Interface swaps in a minibinder against FMN reductase

The starting design was a 66-residue minibinder with three helices, modelled against an NADPH-dependent FMN reductase from Lactobacillales.

Target sequence: MTKVTLIAGANSLTSRLNGLVEYTQQILIDHQIQTQVIQVHMLPAESLLTADISDLRLQAVTQQVLSSDGVLVFTPIYKGSFSGILKTYLDLLPQKALSDKVVYALGFGGSKHHLLALQYALEPVLKELGTEDLLQSTFVTQDQVIKNDRNFTVDEDAKKRINHQLDQFTRRLAHEQKEIKLWEKIV

Starting binder: DAEELRRLLRRARREYVRRARRQGLKIRERSIPRIIEIALQGAPDDIYESVSREMRAEMLEVIRRQ

Folding the sequences together gives this model.
């Protein structure tokens, strides 16, 4: 079964970034994709800060990343770049952890100009982690995600841009699934 | 018995490439680890390591020639 890990780089569960996480997760579930969310801010903080890769809780979430066919990465834009806690976790991944994976990044912030932060700060880190299948990142402005009492609402224009990229993402994963099913019929 | 396994897997690889071409399905490097895992599930570790290395080399050559 196809697996996708969603890595959420916001500092709280109440961040409007989580509206993007929930929206994208539902689309993946509708494509019958198994999903797991890593909320980086909920990982053991001392182990993150001291780079304690022997911590079994970090090992468990890292194993979810390594076993995934695709990875979505979500970040707020802080100080013109992707979030520091996201970088702290990404630094703990083994070399080439994103090899053989389709990767798609989403940024969230106040200014459209911060798409450059995705392109020039985050994407190079994702490529250094080994992905050769990195989709063009999507940037969503803060006014395009509204927090209601119990949920988040994503603007229709943002949804259209995200849907386009997720269609590409799921098609690339489906191609691999066809390769594997064909192989299974023969062996 | 490793020789029989290698022979069977080379035959399977040739059929796989033939059917993939007929369907217009490009074989991708990212699929190789799972292809190997399926083929060698349950194999003893020493056989797994030697045969998987050979399979990977053969599959990379298939991809290069696509």
């Amino acid at each position: 079964m196809t697996k996708v890990t969603l890595i959420a780089g916001a500092n709280s569960l109440t961040s409007r970034l989580n509206g993007l996480v929930e929206y994208t997760q539902q689309i993946l579930i509708d494509h019958q994709i198994q999903t797991q969310v890593i909320q980086v801010h909920m990982l053991p903080a001392e182990s993150l800060l001291t780079a304690d890769i022997s911590d079994l809780r970090l090992q468990a979430v890292t194993q979810q990343v390594l076993s995934s066919d695709g990875v979505l990465v979500f970040t707020p834009i802080y100080k013109g770049s992707f979030s520091g806690i996201l970088k702290t976790y990404l630094d703990l991944l083994p070399q080439k952890a994103l090899s053989d994976k389709v990767v798609y990044a989403l940024g969230f912030g106040g200014s459209k100009h911060h798409l450059l932060a995705l392109q020039y700060a985050l994407e190079p880190v994702l490529k250094e982690l080994g992905t050769e299948d990195l989709l063009q990142s999507t940037f969503v402005t803060q006014d395009q995600v509204i927090k209601n009492d119990r949920n988040f609402t994503v603007d229709e224009d943002a949804k259209k841009r995200i849907n386009h990229q997720l269609d590409q993402f799921t098609r690339r994963l489906a191609h691999e699934q066809k390769e594997i099913k064909l192989w299974e019929k023969i062996v | 018995d490793a020789e029989e396994l290698r022979r069977l897997l080379r035959r399977a690889r040739r059929e796989y490439v033939r059917r993939a071409r007929r369907q217009g399905l490009k074989i991708r490097e990212r699929s190789i680890p799972r292809i190997i895992e399926i083929a060698l599930q349950g194999a003893p570790d020493d056989i797994y390591e030697s045969v998987s290395r050979e399979m990977r080399a053969e599959m990379l050559e298939v991809i290069r020639r696509q």

The binder sat along the target's C-terminal helix. Its A12, Y16, I35, I38, A39 and M55 surrounded target W183, its first loop ran past target H175 and E179, and the start of helix 2 faced an acidic patch formed by target D69, E132, D133 and E176. All structures and outcomes here came from computation rather than experiment.

1. The first mutant combined L25A, S31A and M55Q. In the loop, L25 lay against target H175, K178 and E179, while S31 in helix 2 hydrogen-bonded to E179 and M55 in helix 3 touched W183. It scored far below the start and was dropped. No reliable binding arrangement emerged. Losing nonpolar packing along with a hydrogen bond could explain this, but the swaps were not separated.

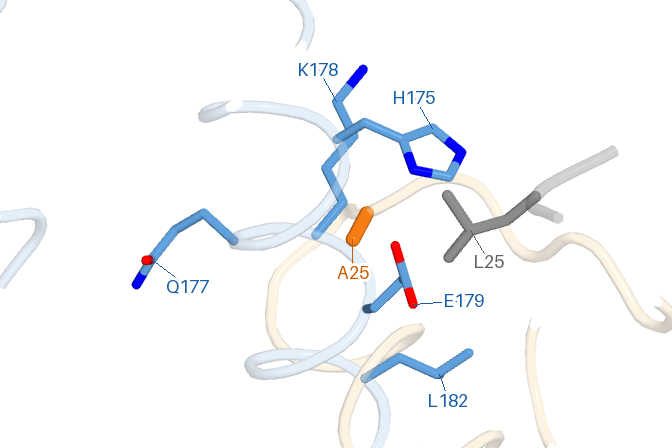
L25A overlaid on the earlier pose near target H175, K178 and E179, with the old side chain gray, the new one orange and target residues blue. These views use one predicted model apiece and draw its polar contacts as dashes; the discussion ignores those that don't recur across predictions.

2. E29R reversed a charge in helix 2, where the binder's glutamate sat close to target E132. Predicted affinity increased, and this became the working design. R29 formed a salt bridge with E132, so the gain probably came from turning a repulsion into an attraction.

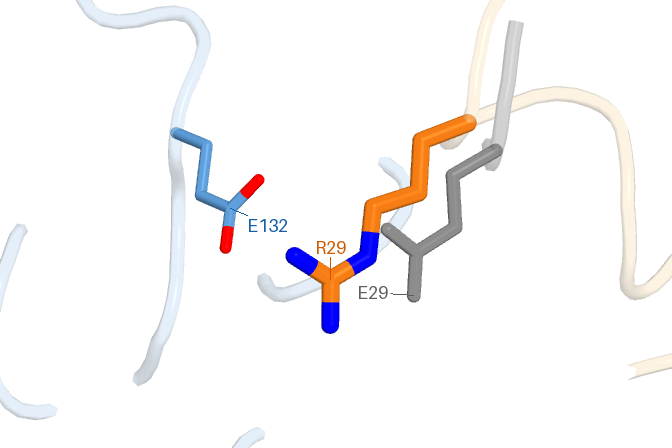
E29R beside target E132.

3. M55F put an aromatic ring in place of the helix 3 methionine resting on target W183. The prediction was essentially unchanged, so the methionine stayed. F55 also lay against W183, suggesting that either nonpolar side chain could cover this part of the tryptophan.

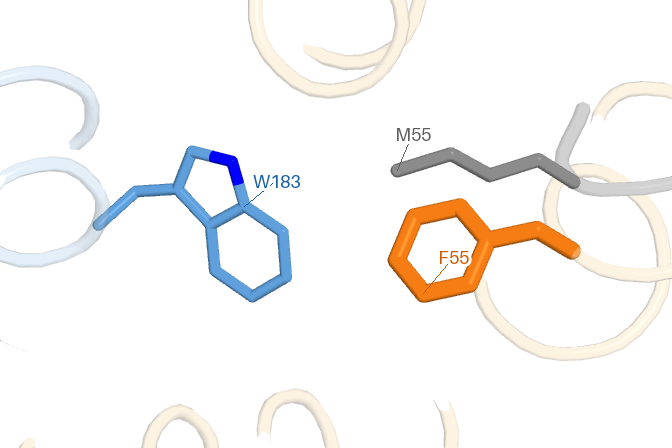
M55F next to target W183.

4. Next came L25I, R34K and I35L together. L25 touched target H175, K178 and E179. In helix 2, R34 paired with target D69 and touched I180, while I35 met W183 through packing and a backbone hydrogen bond. The mutant came out far ahead in the prediction and became the working design. K34 kept the arginine's partners and added a salt bridge to target E176, L35 held W183 and reached I180, and binder M59 joined in around W183. I25 retained only E179, which binder Y16 stopped packing against. A better fit of helix 2 was a plausible cause, though no single swap could be credited.

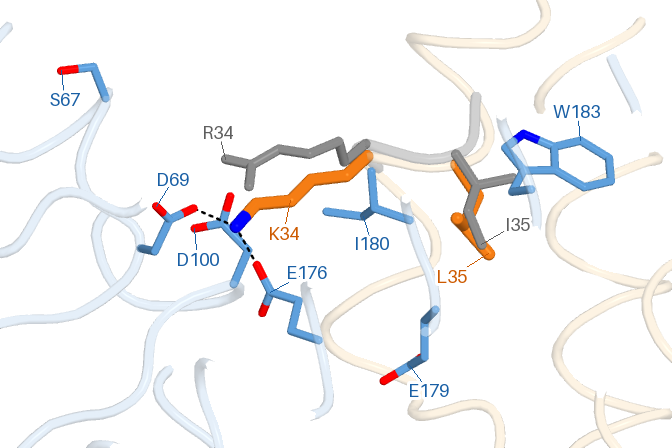
R34K and I35L among target D69, E176, I180 and W183.

5. A12L and E15S in helix 1 were combined with I25D in the loop. The old residues touched target W183, I186 and E179, respectively. Predicted affinity decreased sharply, and the swaps were discarded. The binder could not be placed with confidence. Leucine may have crowded W183, or aspartate may have been repelled by E179.

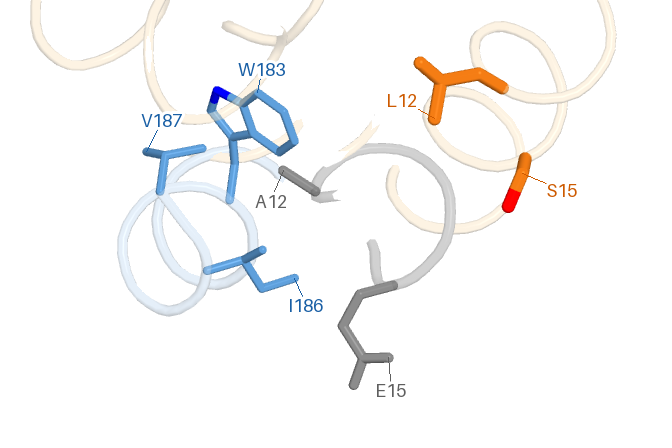
A12L and E15S superimposed on the earlier pose, with target W183, I186 and V187.

6. A39G removed a helix 2 methyl group that rested on target W183. It scored about level with the working design and was not kept. G39 only grazed the tryptophan, and binder M59 lost its contact there, so both contacts seemed dispensable.

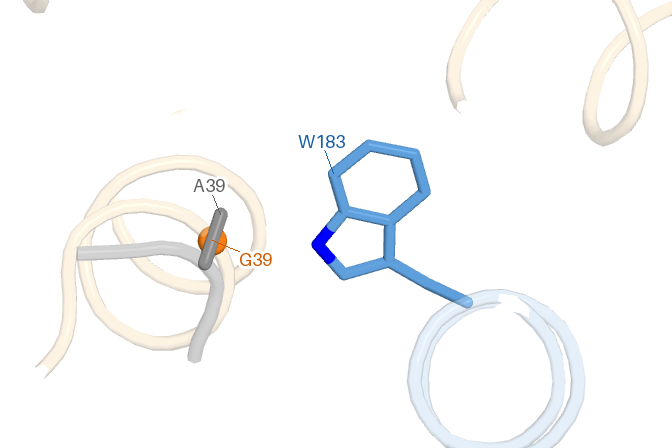
A39G near target W183.

7. This mutant carried I27H, K34R and L35Y. Loop residue I27 brushed target E179, K34 bridged to D69 and E176, and L35 lay against I180 and W183. It came out far behind in the prediction and was set aside, with no dependable pose to inspect. Since the starting design had accommodated R34, the bulky tyrosine or the loop histidine seemed the likelier cause.

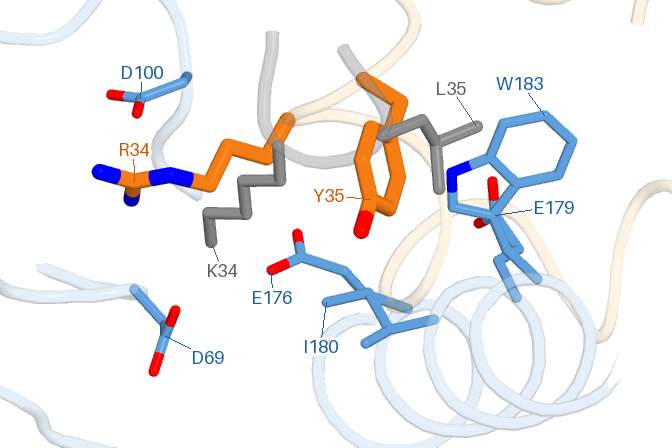
L35Y and K34R laid over the earlier pose, with target D69, E176, I180 and W183.

8. A12L was tried with R13Y and I25Q. In helix 1, A12 sat against target W183 and R13 hardly reached it, while I25 touched E179. The mutant scored far below the working design and was dropped. Its placement was uncertain. It shared A12L with mutant 5, hinting at little room beside W183, but both mutants also made position 25 polar.

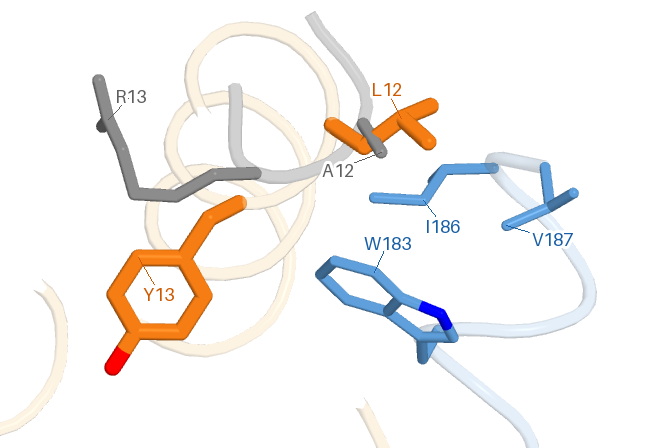
A12L and R13Y with target W183, I186 and V187.

9. R30D reversed the charge of a helix 2 arginine that formed salt bridges with target D133 and E176 and lay against D100 and V102. Predicted affinity decreased greatly, so R30 stayed. D30 paired with target R172 but sat close to the negative D133. The bridges from binder R29 to E132 and binder K34 to E176 also disappeared, and binder R28 ended up near the positive R172. An acid here apparently upset the surrounding charge network.

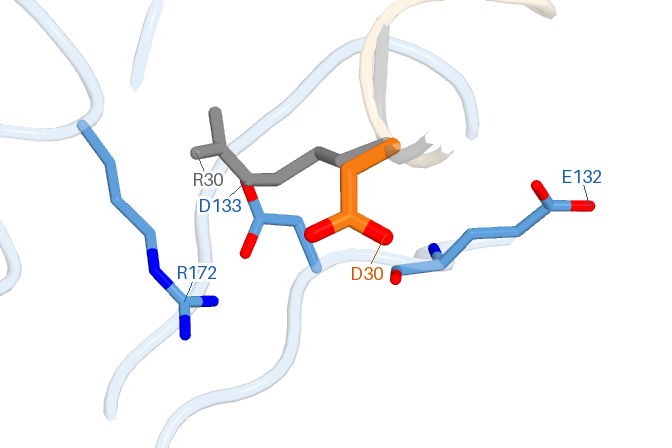
R30D near target E132, D133 and R172, with the old binder overlaid on the new pose.

10. Y16F removed the hydroxyl from a helix 1 tyrosine that hydrogen-bonded to the backbone of target E179 and contacted L182, W183 and I186. The prediction hardly moved, and Y16 was retained. F16 kept those nonpolar contacts without the hydrogen bond, while binder L35 slipped off I180. The ring seemed to matter more than its hydroxyl.

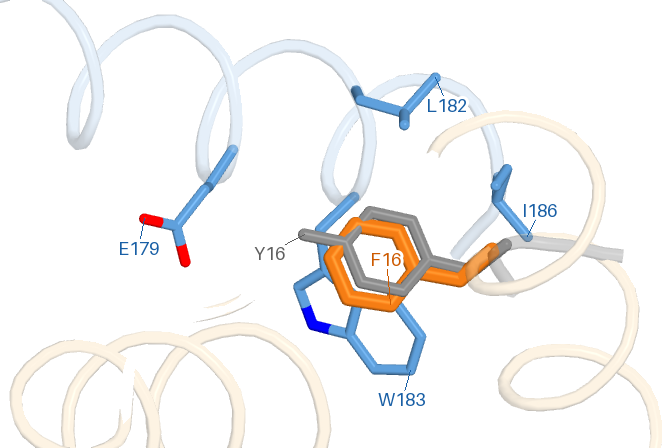
Y16F among target E179, L182, W183 and I186.

11. E15F, I25L and R29M were made together. E15 touched target I186, I25 touched E179, and R29 paired with E132. This mutant scored far below the working design and was discarded. F15 still met I186 and L25 regained H175 and K178, but M29 scarcely reached E132. Packing was also lost between binder R19 and I186, and between binder R30 and D133. The missing salt bridge probably contributed, though the other swaps could have too.

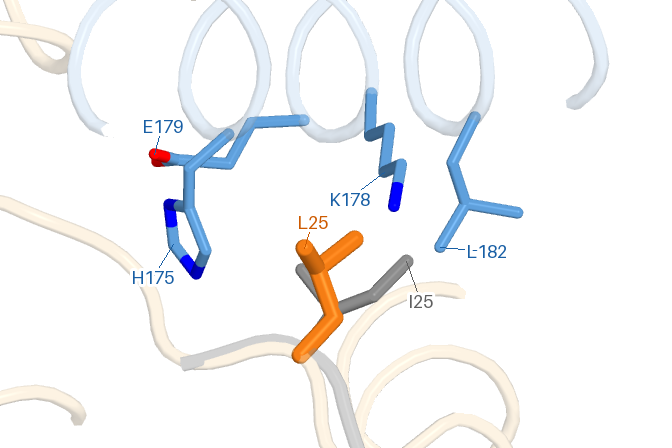
I25L beside target H175, K178, E179 and L182.

12. R29S shortened and neutralized the side chain paired with target E132. It came out behind in the prediction, so the arginine remained. S29 hydrogen-bonded to E132, but a neutral hydroxyl apparently could not replace a complementary charge.

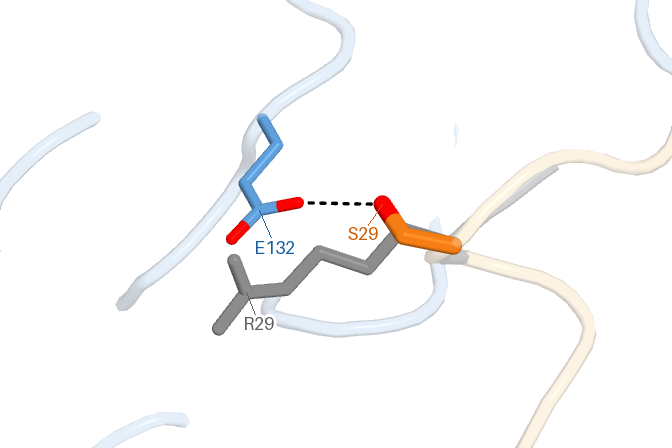
R29S facing target E132.

13. K34H replaced the lysine that bridged target D69 and E176 and leaned on I180. Predicted affinity decreased steeply, and K34 was kept. No trustworthy pose was obtained. Histidine, shorter than lysine or arginine and mostly uncharged, was probably a poor partner for these carboxylates.

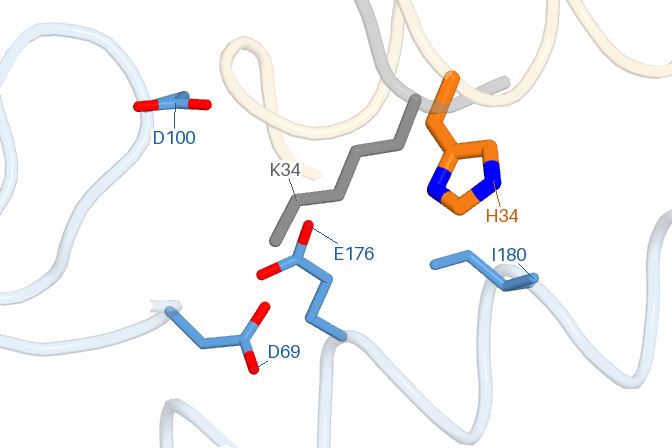
K34H with target D69, D100, E176 and I180.

14. R28K, P33S and M55F were combined. Loop residue R28 met target E179 through packing and a backbone hydrogen bond, P33 in helix 2 had no consistent target contact, and M55 touched W183. The mutant scored above the working design and replaced it. K28 held E179 and added H175, S33 made no lasting contact, and F55 covered W183. Binder L9 reached W183 and K34 reached D100, while L35 left I180 and M59 left W183. M55F alone had been neutral in an earlier background, so the gain may have come from the loop's fit or from removing a helical proline, but neither was isolated.

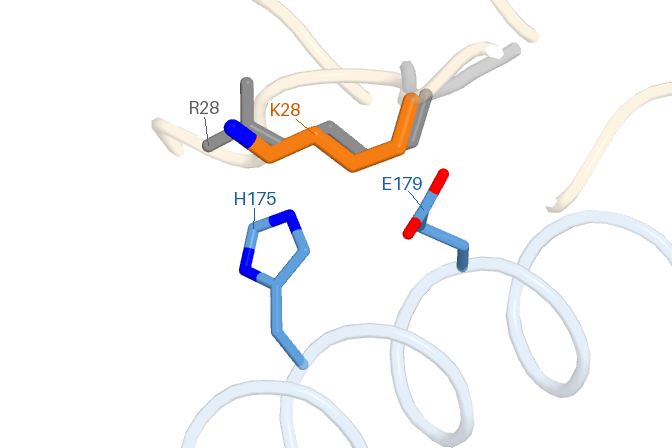
R28K alongside target H175 and E179.

15. F55R put a charged side chain where phenylalanine rested on target W183. It came out far behind in the prediction and was rejected. The complex could not be modelled reliably. Because methionine and phenylalanine both fitted here, the cost of burying a charge was a likely reason.

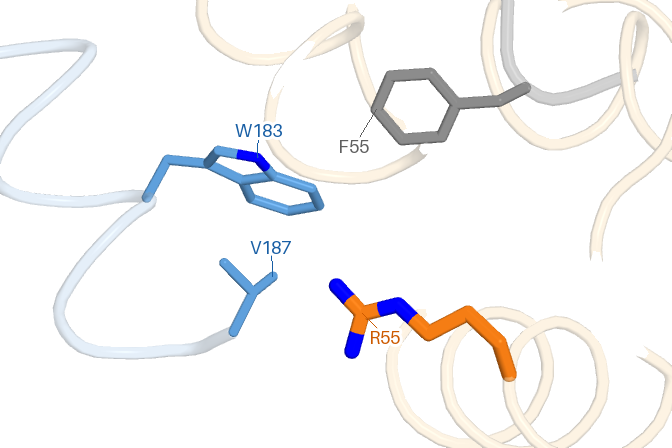
F55R placed on the earlier pose, near target W183 and V187.

16. R30Y exchanged the arginine that bridged target D133 and E176, touched D100 and V102, and now also hydrogen-bonded to the backbone of R172. The mutant scored far below the working design and was dropped. No convincing pose emerged. Like aspartate, tyrosine lacked the positive charge that this acidic site appeared to need.

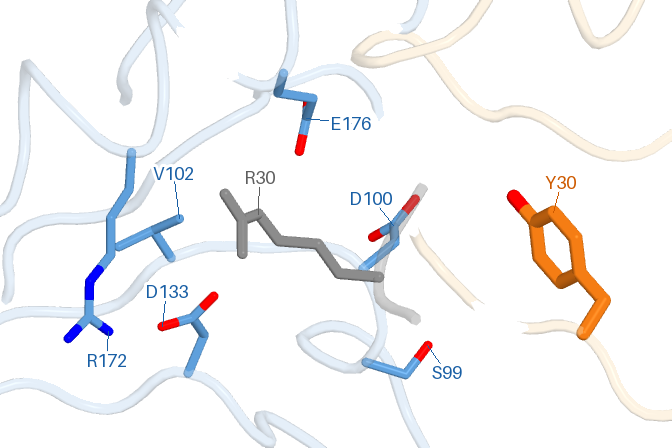
R30Y overlaid on the earlier pose, among target D100, V102, D133, R172 and E176.

17. L35N put a polar amide in place of the leucine that packed against target W183 and made a backbone hydrogen bond to it. Predicted affinity decreased, and L35 stayed. N35 kept both interactions, but binder Y16 lost its hydrogen bond to E179 and binder K34 lost touch with D100. Asparagine was presumably a poorer neighbor for the tryptophan than leucine or isoleucine.

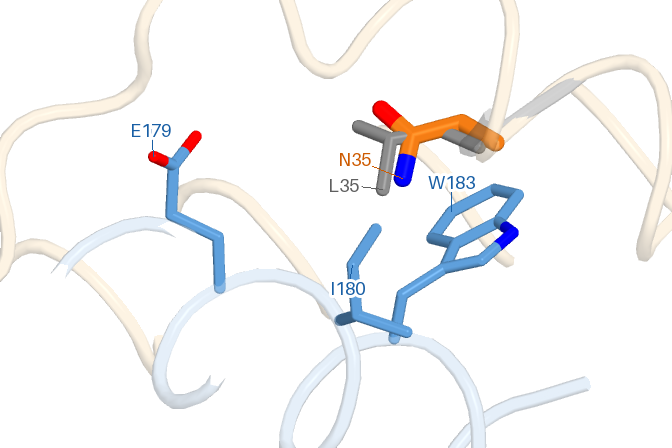
L35N with target E179, I180 and W183.

The best design overall was mutant 14, carrying L25I, R28K, E29R, P33S, R34K, I35L and M55F. It scored far above the start, with a confidently predicted interface.

Final binder: DAEELRRLLRRARREYVRRARRQGIKIKRRSISKLIEIALQGAPDDIYESVSREFRAEMLEVIRRQ

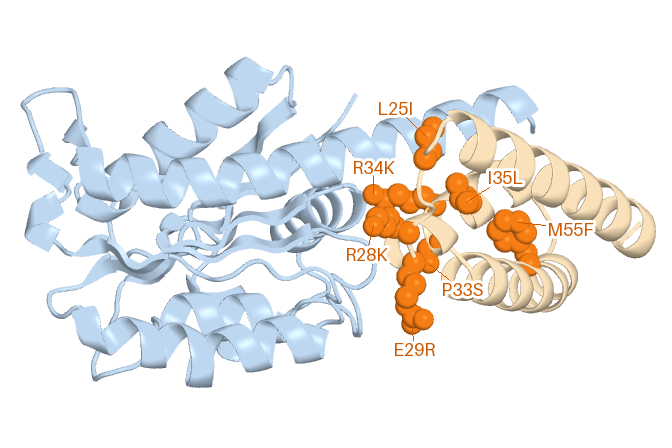
The whole final complex, with the target pale blue, the binder pale orange and side chains that differ from the start as orange spheres.

For this target, the predictions favor a nonpolar cradle around W183 next to positive charges facing the acidic patch. In the binder's cradle, that means an aromatic ring at 16, an aliphatic residue such as leucine at 35, and methionine or phenylalanine at 55. The Y16 hydroxyl and A39 methyl appear optional, and I38 was never varied. On the charged side, they favor arginine at 29 for target E132, arginine at 30 for D133 and E176, and lysine at 34 for D69 and E176.

The predictions disfavor removing or reversing those charges, placing a polar residue at 35, or placing a charge at 55. Bulk at binder position 12, tyrosine at 35 and small or polar residues at 25 also look risky, although that evidence came only from combined swaps.